# A minibinder against the helix and strand surface of CotF

A phenylalanine projecting from a helix marked the binding site on spore coat protein CotF, from Bacillaceae. The starting design, a 73-residue minibinder, gathered several side chains around this ring and laid one of its strands along a neighbouring target strand. All structures and changes in binding described here were computational predictions, and none was checked by experiment.

Target sequence, possibly a single domain of the protein: MRHRYNPNEHIHPYYYYPWYDIYRSYQPTTQRQNYPEVDPTQFKESAAAFQELLNDASELLGRLSESEEFAFDVMTAAQEDDLEEVKRLLESTGIHNEVEIDYNPDGITMMMQTDVEGLDCCHLEMDLRW

Starting binder sequence: GPPRRGKAEGEVIITSKAGNRLRLWPIFPFDADDEREKANAELSAELMVDMLVELAKGNPLVASIEPEIEVYN

Predicted starting complex, target first:
Amino acid sequence: MRHRYNPNEHIHPYYYYPWYDIYRSYQPTTQRQNYPEVDPTQFKESAAAFQELLNDASELLGRLSESEEFAFDVMTAAQEDDLEEVKRLLESTGIHNEVEIDYNPDGITMMMQTDVEGLDCCHLEMDLRW
Amino acid sequence: GPPRRGKAEGEVIITSKAGNRLRLWPIFPFDADDEREKANAELSAELMVDMLVELAKGNPLVASIEPEIEVYN
Repeated sequence: MRHRYNPNEHIHPYYYYPWYDIYRSYQPTTQRQNYPEVDPTQFKESAAAFQELLNDASELLGRLSESEEFAFDVMTAAQEDDLEEVKRLLESTGIHNEVEIDYNPDGITMMMQTDVEGLDCCHLEMDLRW
Repeated sequence: GPPRRGKAEGEVIITSKAGNRLRLWPIFPFDADDEREKANAELSAELMVDMLVELAKGNPLVASIEPEIEVYN
């Protein structure tokens, strides 16, 4: 289920979740009561995974914008409905993530995703009109 | 109730003035029976969406930025 939210009206989340006080105040000696302070590890790993997706997207866009021949080859392969060749061309740019592709006469959609620690983490989708 | 696996999902859709779109979709899983893990996942989704929005703000090629958060218990 999806709903809109307005980030400008949010109460600051750090005020809402005082892990540090709970962790430090009650039970310093047992592992079962060792709730860590805010642990940024997964957030940092997700940010790094997203950075890699953004870098790959930038590489794809760079090749498409800088090389008329590459853009022509991608569009020609799509016009021939050669999905494997479109995917091969895009992945030949040296990107780190596999790209999935969908297209129609109005444009191309490029989709990349990555896992972090075996769990679905991060998706990036680009819709380019042509 | 029975144990549940949840996730907090962010989504930022960035649309250019030319009509091109970039969709960014971070996902933070949590054990639905662990309130601290759930709160951390929700915080992470909010922070990531806010950061992704900031990357796009002020760019003259951008027509709209549509942030969203959804939590599945």

The ring belonged to target Phe43, which met binder Phe28 and the helix residues Ser44, Leu47, Met48 and Met51. Binder Arg21, Arg23, Trp25 and Ile27 formed backbone hydrogen bonds with target Asp127, Glu125, His123 and Cys121, respectively. Between them, binder Leu22, Leu24 and Pro26 faced a hydrophobic patch formed by target Leu124 and Phe50.

All mutations were made in the binder. Each variant was built from, and compared with, the parent sequence, meaning the best design up to that point.

## The paired strand and the facing target helix

Variant 1 combined alanine 18 to lysine, proline 26 to alanine and glutamate 54 to aspartate, and was predicted to enhance affinity. Ala26 rested on target Phe50 as the proline had, Lys18 only grazed target Arg129, and position 54 had no stable partner. The binder shifted, and its Pro29 left target Leu119. Replacing proline restored a backbone NH group and may have eased the strand's geometry, but no mutation was tested alone. All three entered the parent sequence.

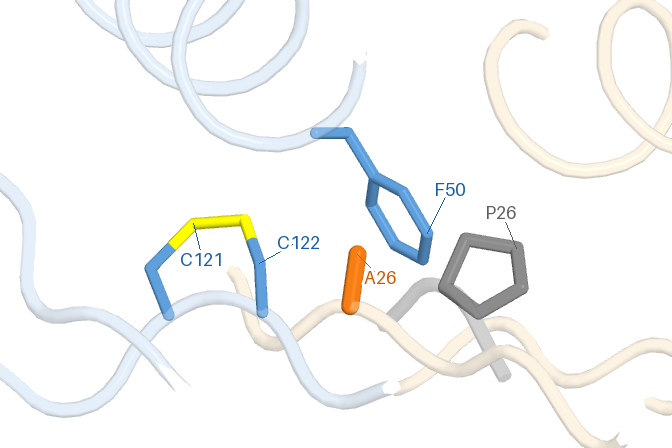
Proline 26 to alanine beside target Phe50, Cys121 and Cys122, with the old side chain gray, the new one orange and target residues blue. Here and below, any dashes link polar atoms that lie close in one sampled model; the text counts only contacts that most of the models share.

In variant 2, isoleucine 27 to lysine, asparagine 40 to tyrosine and methionine 51 to isoleucine made a binder expected to bind far worse. Lys27 kept the backbone bond to target Cys121 and formed a salt bridge with target Asp120, but no longer packed against the cysteine. Tyr40 settled on target Val38. However, target Phe43 lost contact with binder positions 48 and 51, and target Phe50 with binder Leu52. The new charge pair probably could not repay this hydrophobic packing, and the variant was discarded.

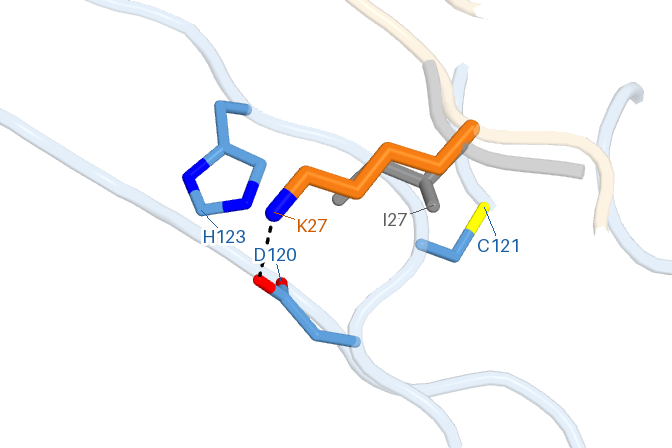
Isoleucine 27 to lysine, with target Asp120, Cys121 and His123.

With lysine 18 to phenylalanine and alanine 26 to serine, in variant 3, predicted binding held steady. The aromatic ring at loop position 18 only brushed target Arg129, like the lysine before it. Ser26 still lay against target Phe50, suggesting room for a small hydroxyl group. The parent was retained.

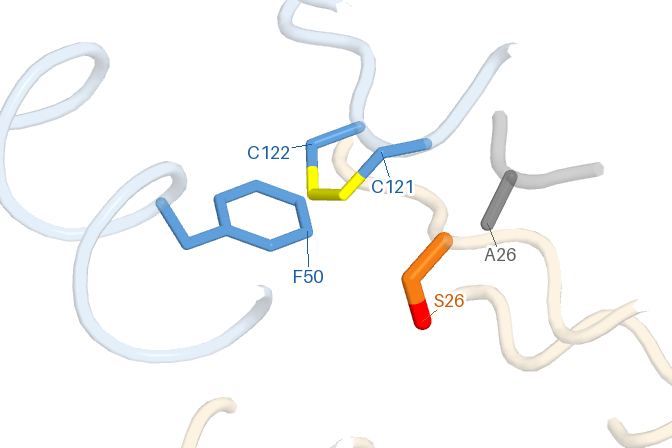
Alanine 26 to serine, with target Phe50, Cys121 and Cys122.

Our model estimated that asparagine 40 to glutamine, serine 44 to asparagine and leucine 52 to tryptophan, together in variant 4, left binding about the same. The longer Gln40 reached the backbone of target Asp39 with a hydrogen bond. Asn44 and Trp52 preserved the contacts with target Phe43 and Phe50, respectively, and binder Pro29 returned to target Leu119. The added contacts brought no net benefit, and the variant was not adopted.

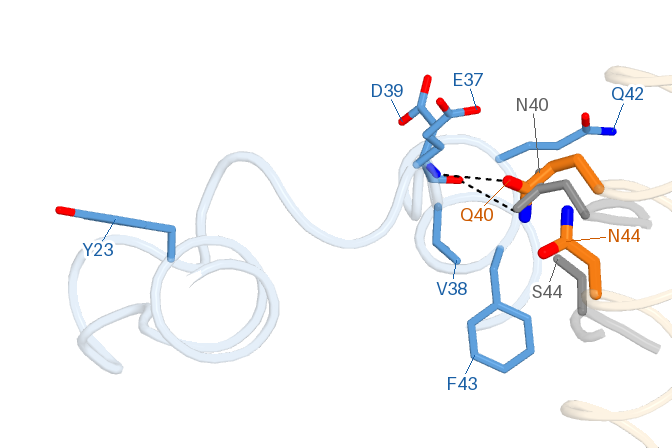
Asparagine 40 to glutamine and serine 44 to asparagine, with target Val38, Asp39, Gln42 and Phe43.

Variant 5 carried alanine 26 to glutamate, arginine 36 to glutamine and aspartate 50 to glutamate, and its modelled hold on the target was much looser. Glu26 hydrogen-bonded to target Ser46 and pressed against target Phe50, Cys121 and Cys122. Gln36 met target Glu37, while Glu50 skimmed target Tyr26. Meanwhile binder Phe28, Ser44 and Met48 all came off target Phe43. A long, charged side chain in a space suited to alanine or serine may have pushed the binder aside. The parent was kept.

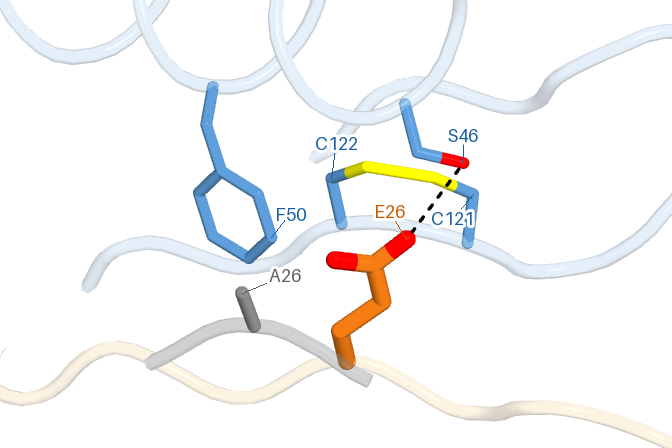
Alanine 26 to glutamate, with target Ser46, Phe50, Cys121 and Cys122.

The pairing of phenylalanine 28 to tyrosine with leucine 52 to tryptophan, variant 6, was computed to be affinity-enhancing. Tyr28 stayed against target Gln42 and Ser46 and gave up target Phe43, while gaining a hydrogen bond to Ser46. Trp52 covered target Phe50 as leucine had. Binder Pro29 gained a backbone hydrogen bond to target Gln42, and binder Ile27 lost its packing on target Asp120. Because Trp52 had also appeared in the neutral variant 4, the tyrosine was the likelier contributor, its hydroxyl suiting this polar stretch of helix, although it was not isolated. Both mutations were carried forward.

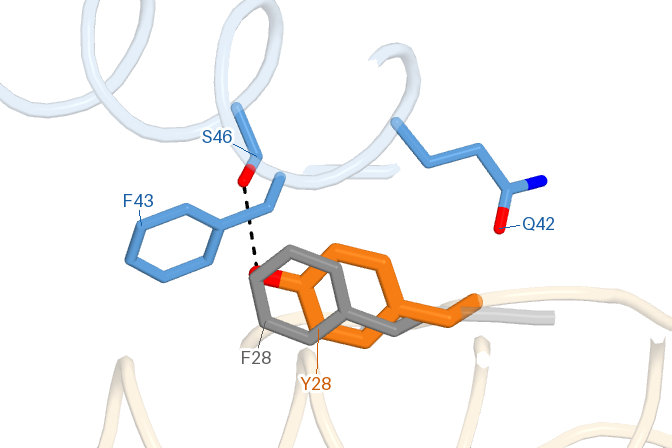
Phenylalanine 28 to tyrosine, with target Gln42, Phe43 and Ser46.

## The binder helix and its flanking strand

Serine 44 to asparagine and leucine 61 to lysine gave variant 7, which was expected to bind no differently from the new parent. Asn44 again packed on target Phe43, and loop position 61 stayed clear of the target. The bond between binder Pro29 and target Gln42 disappeared without evident cost. Position 44 thus seemed to accept either small polar residue, and the parent stood.

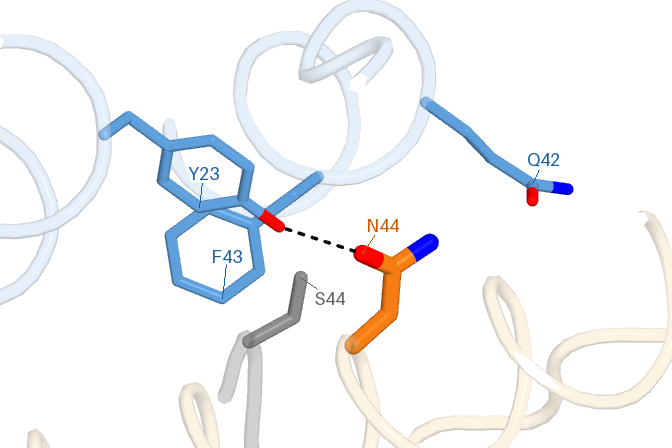
Serine 44 to asparagine, with target Tyr23, Gln42 and Phe43.

With aspartate 54 to glutamate and glutamate 70 to alanine, in variant 8, computed binding was essentially unchanged. Neither acid at position 54 engaged the target, and Ala70 gave up only a faint contact with target Met1. This reversal suggested that Asp54 had contributed little to variant 1. Neither mutation was kept.

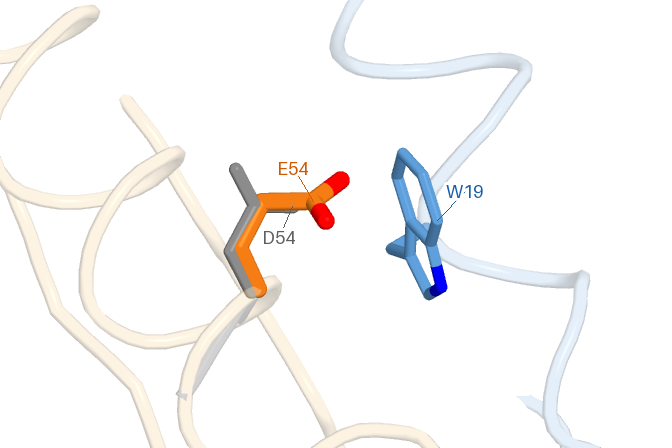
Aspartate 54 to glutamate near target Trp19, with the old binder superposed on the new pose.

For variant 9, the model estimated that leucine 47 to phenylalanine and glutamate 68 to isoleucine sharply diminished binding. The binder could not be placed reliably, so its new contacts were unknown. In the parent, Leu47 had packed on target Phe43, whereas Glu68 had no lasting target contact. A larger, rigid ring may have crowded Phe43, though an effect of Ile68 on the binder's fold could not be excluded. The variant was dropped.

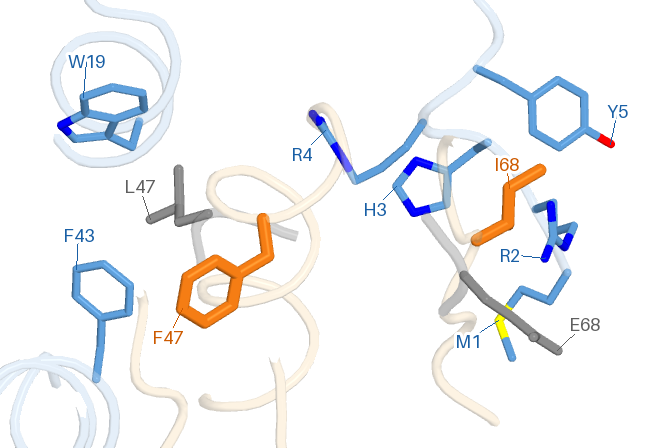
Leucine 47 to phenylalanine and glutamate 68 to isoleucine, superposed on the parent's pose, with target Met1 to Tyr5, Trp19 and Phe43.

Variant 10 introduced valine 49 to tryptophan and isoleucine 69 to asparagine, and its predicted grip was looser. Position 49 did not engage the target in either form, and Asn69 lost light contacts with target His3 and Arg4. Binder Arg36 gained packing on target Glu37, but binder Arg21 lost its salt bridge to target Asp127. Altered packing within the binder may have been transmitted to the paired strand. The parent remained in place.

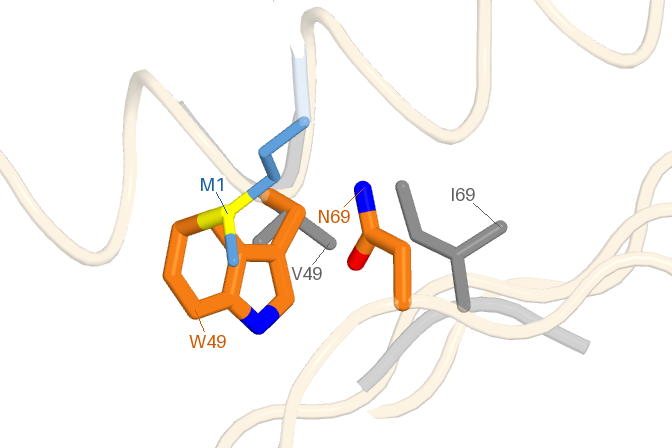
Valine 49 to tryptophan and isoleucine 69 to asparagine, with target Met1 and the old binder superposed on the new pose.

Aspartate 34 to serine, asparagine 40 to glutamine and methionine 51 to leucine, in variant 11, were together predicted to reduce affinity strongly. No dependable arrangement of the complex emerged. In the parent, neither Asp34 nor Met51 now held the target steadily, and Asn40 only grazed target Val38 and Asp39. The contacts therefore did not explain the loss, and the variant was set aside.

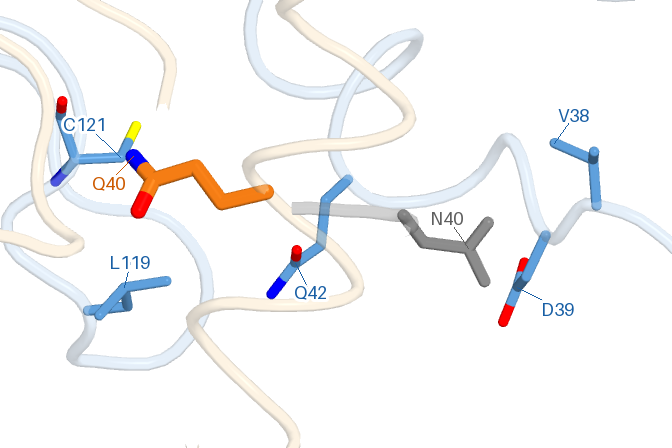
Asparagine 40 to glutamine, superposed on the parent's pose, with target Val38, Asp39 and Gln42.

## The ends of the paired strand and the rim of the site

In variant 12, asparagine 20 to aspartate and valine 71 to methionine yielded a binder expected to bind worse. Asp20 retained the packing on target Leu128 and the hydrogen bond to the backbone of target Arg129, while Met71 lost a marginal contact with target Met1. The binder adopted a different pose, which these small local changes did not readily explain. Neither mutation was retained.

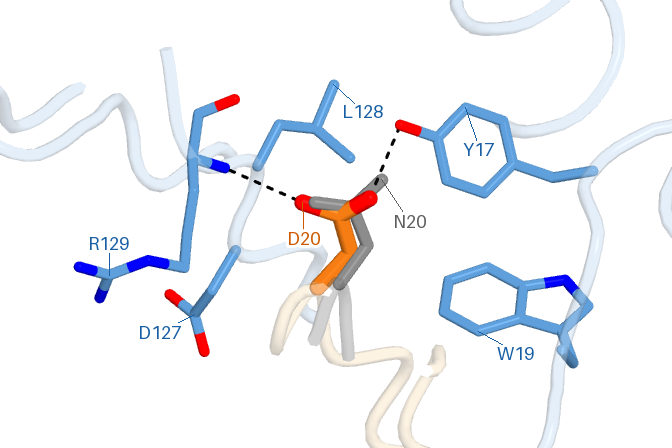
Asparagine 20 to aspartate, with target Asp127, Leu128 and Arg129 and the old binder superposed on the new pose.

With isoleucine 27 to threonine and tyrosine 28 to phenylalanine, in variant 13, modelled binding weakened greatly. No reliable pose was found. The mutations removed the hydroxyl that had bonded to target Ser46 and put a smaller, more polar side chain where Ile27 had packed on target Cys121. Earlier parents had docked with Phe28, so suspicion fell on Thr27 or the combination, consistent with the Lys27 variant. The parent was kept.

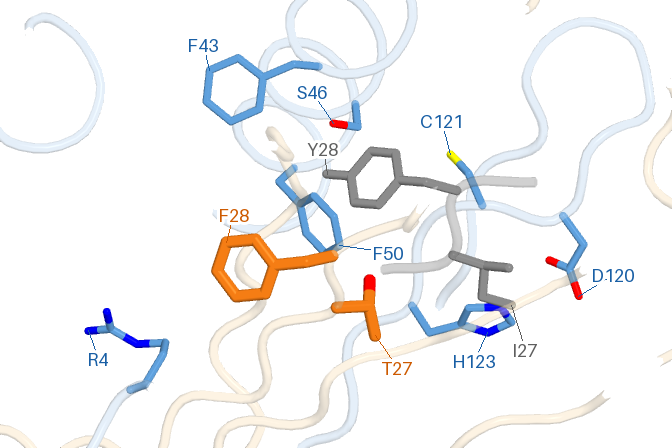
Isoleucine 27 to threonine and tyrosine 28 to phenylalanine, superposed on the parent's pose, with target Phe43, Ser46, Asp120 and Cys121.

Our model estimated that variant 14, with asparagine 40 to glutamine, glutamate 42 to arginine and methionine 51 to leucine, bound about as well as the parent. Gln40 packed on target Asp39 and bonded to its backbone, Leu51 reached target Ile22, and Arg42 found no partner. Binder Ile65 and Glu66 met target Tyr5 and Arg4, respectively, while binder Pro29 lost its bond to target Gln42. Since Gln40 and Leu51 were tolerated here, the loss in variant 11 may have arisen from Ser34, unless Arg42 compensated. The variant was not adopted.

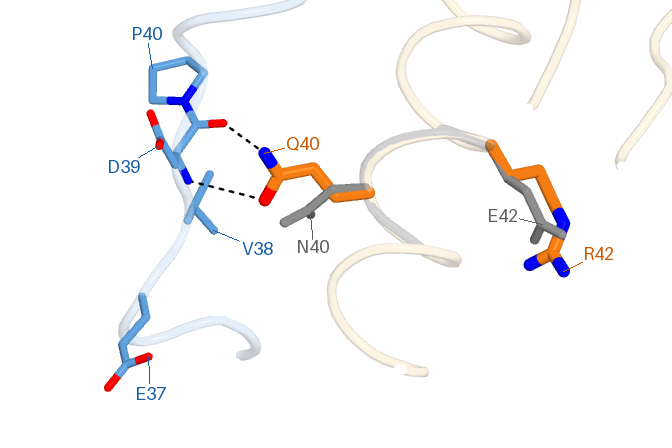
Asparagine 40 to glutamine and glutamate 42 to arginine, with target Glu37 to Pro40 and the old binder superposed on the new pose.

Variant 15 joined proline 29 to leucine with methionine 51 to glutamine, and the computed hold became much looser. Pro29 had packed on target Leu119 and bonded through its backbone to target Gln42; Leu29 lost the bond and scarcely reached Leu119. Gln51 made no stable contact, and binder Arg21 gained a salt bridge to target Glu125. Variants 7 and 14 had lost the Gln42 bond harmlessly, so proline's packing or rigidity, or a nonpolar residue at position 51, probably mattered more. The variant was discarded.

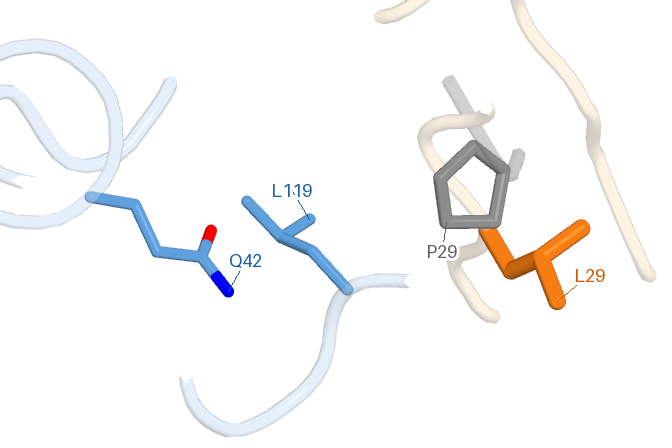
Proline 29 to leucine, with target Gln42 and Leu119.

The set of leucine 22 to isoleucine, leucine 43 to tyrosine and valine 71 to isoleucine, variant 16, was predicted to be strongly affinity-reducing. Ile22 packed on target Met126 instead of Leu124, Tyr43 lost a slight contact with target Val38, and Ile71 met target His3. Binder Ala26 left target Phe50, and binder Pro29 lost its bond to target Gln42. Binder Leu61 gained contacts with target Ala57 and Leu61, and binder Arg21 with target Glu125. Branching close to the backbone at position 22 may have unseated the strand from the hydrophobic patch, though the tyrosine could also have contributed. The parent stood.

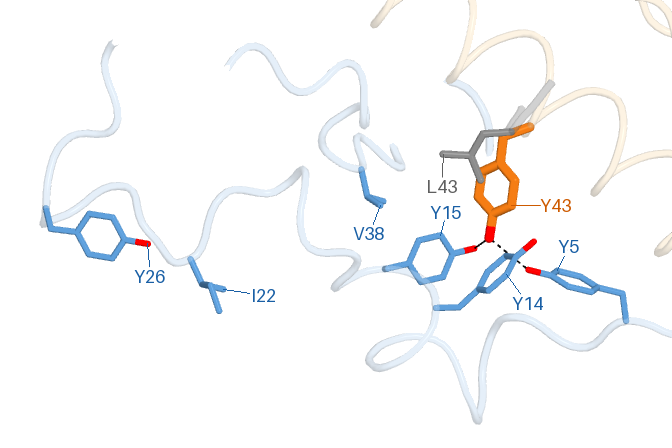
Leucine 43 to tyrosine, with target Ile22, Tyr26 and Val38.

Lysine 18 to tyrosine and arginine 36 to valine left variant 17 with about the same expected binding. Tyr18 merely brushed target Arg129, and Val36 stayed in light contact with target Pro36 while losing that with Glu37. Both binder positions appeared too peripheral for charge or size to count for much. Neither mutation was carried forward.

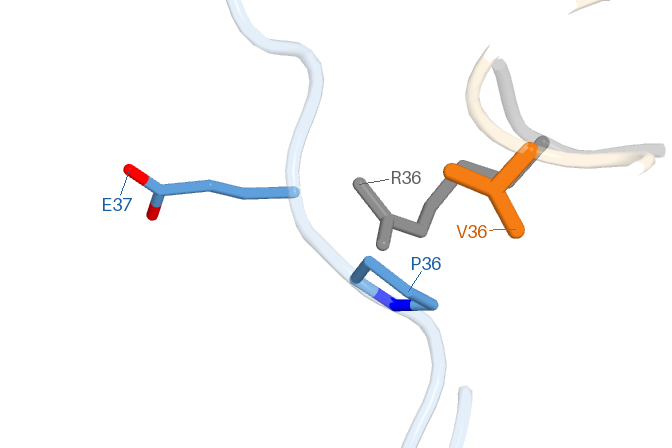
Arginine 36 to valine, with target Pro36 and Glu37.

With asparagine 20 to lysine, leucine 43 to tyrosine and serine 44 to tyrosine, in variant 18, predicted binding weakened markedly. Lys20 still packed on target Leu128 but lost the hydrogen bond to target Arg129, and Tyr43 again had no steady partner. Tyr44 packed on target Gln42 and Phe43 and bonded to the backbone of target Asp39, while binder Pro29 lost its bond to Gln42. The bulkier side chains may have displaced the binder helix, although Tyr43, shared with variant 16, was never examined alone. The variant was dropped.

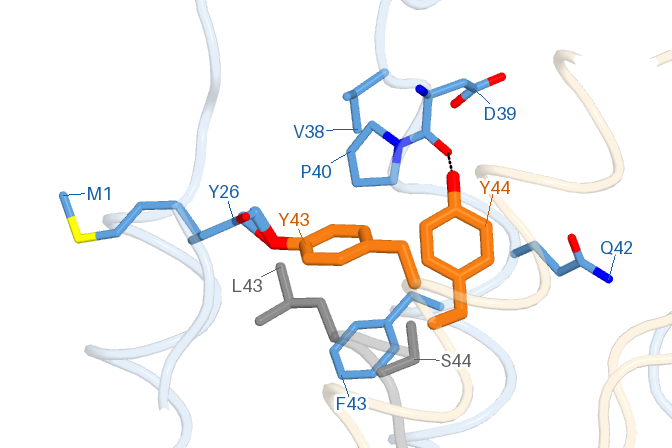
Leucine 43 to tyrosine and serine 44 to tyrosine, with target Val38, Asp39, Gln42 and Phe43.

## What the CotF surface favored

Variant 6 was the best design overall, with a confidently modelled interface and better predicted binding than the starting design. It differed from the start at Lys18, Ala26, Tyr28, Trp52 and Asp54.

Final binder sequence: GPPRRGKAEGEVIITSKKGNRLRLWAIYPFDADDEREKANAELSAELMVDMWVDLAKGNPLVASIEPEIEVYN

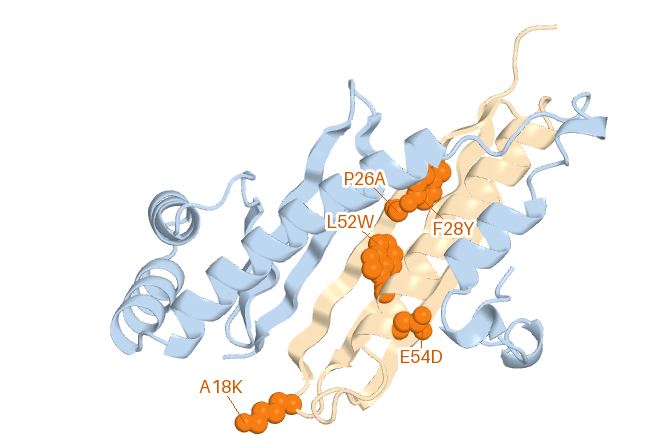
The final complex, with the target pale blue, the binder pale orange and side chains that differ from the start as orange spheres.

The predictions favored a binder strand paired along target Cys121 to Asp127, with Arg21 and Arg23 opposite the target's acidic Asp127 and Glu125, and Trp25 on target His123. On the hydrophobic face, they favored leucines at binder positions 22 and 24 against target Leu124 and Phe50, and a small residue at position 26. Binder Asn20 held one end of the strand at target Leu128 and Arg129. At the other, the preferred binder residues were a nonpolar Ile27 on target Cys121, a hydrogen-bonding Tyr28 at target Ser46, and Pro29 on target Leu119.

On the binder helix, the models favored covering target Phe43 with a small polar residue at position 44 and the flexible, nonpolar Leu47 and Met48. Target Phe50 accepted leucine or tryptophan at binder position 52, and binder Asp50 rested on target Trp19. Binder positions 18, 36, 54, 61 and 70 tolerated substitution in at least one variant.

The predictions disfavored variants with charge at binder positions 20, 26 or 27, threonine at 27, isoleucine at 22, leucine at 29, or aromatic rings at 43, 44 or 47. Each came with other mutations, so these individual assignments remained inferences. Throughout, new contacts at the rim did not make up for lost packing on target Phe43 and Phe50 in the predicted binding.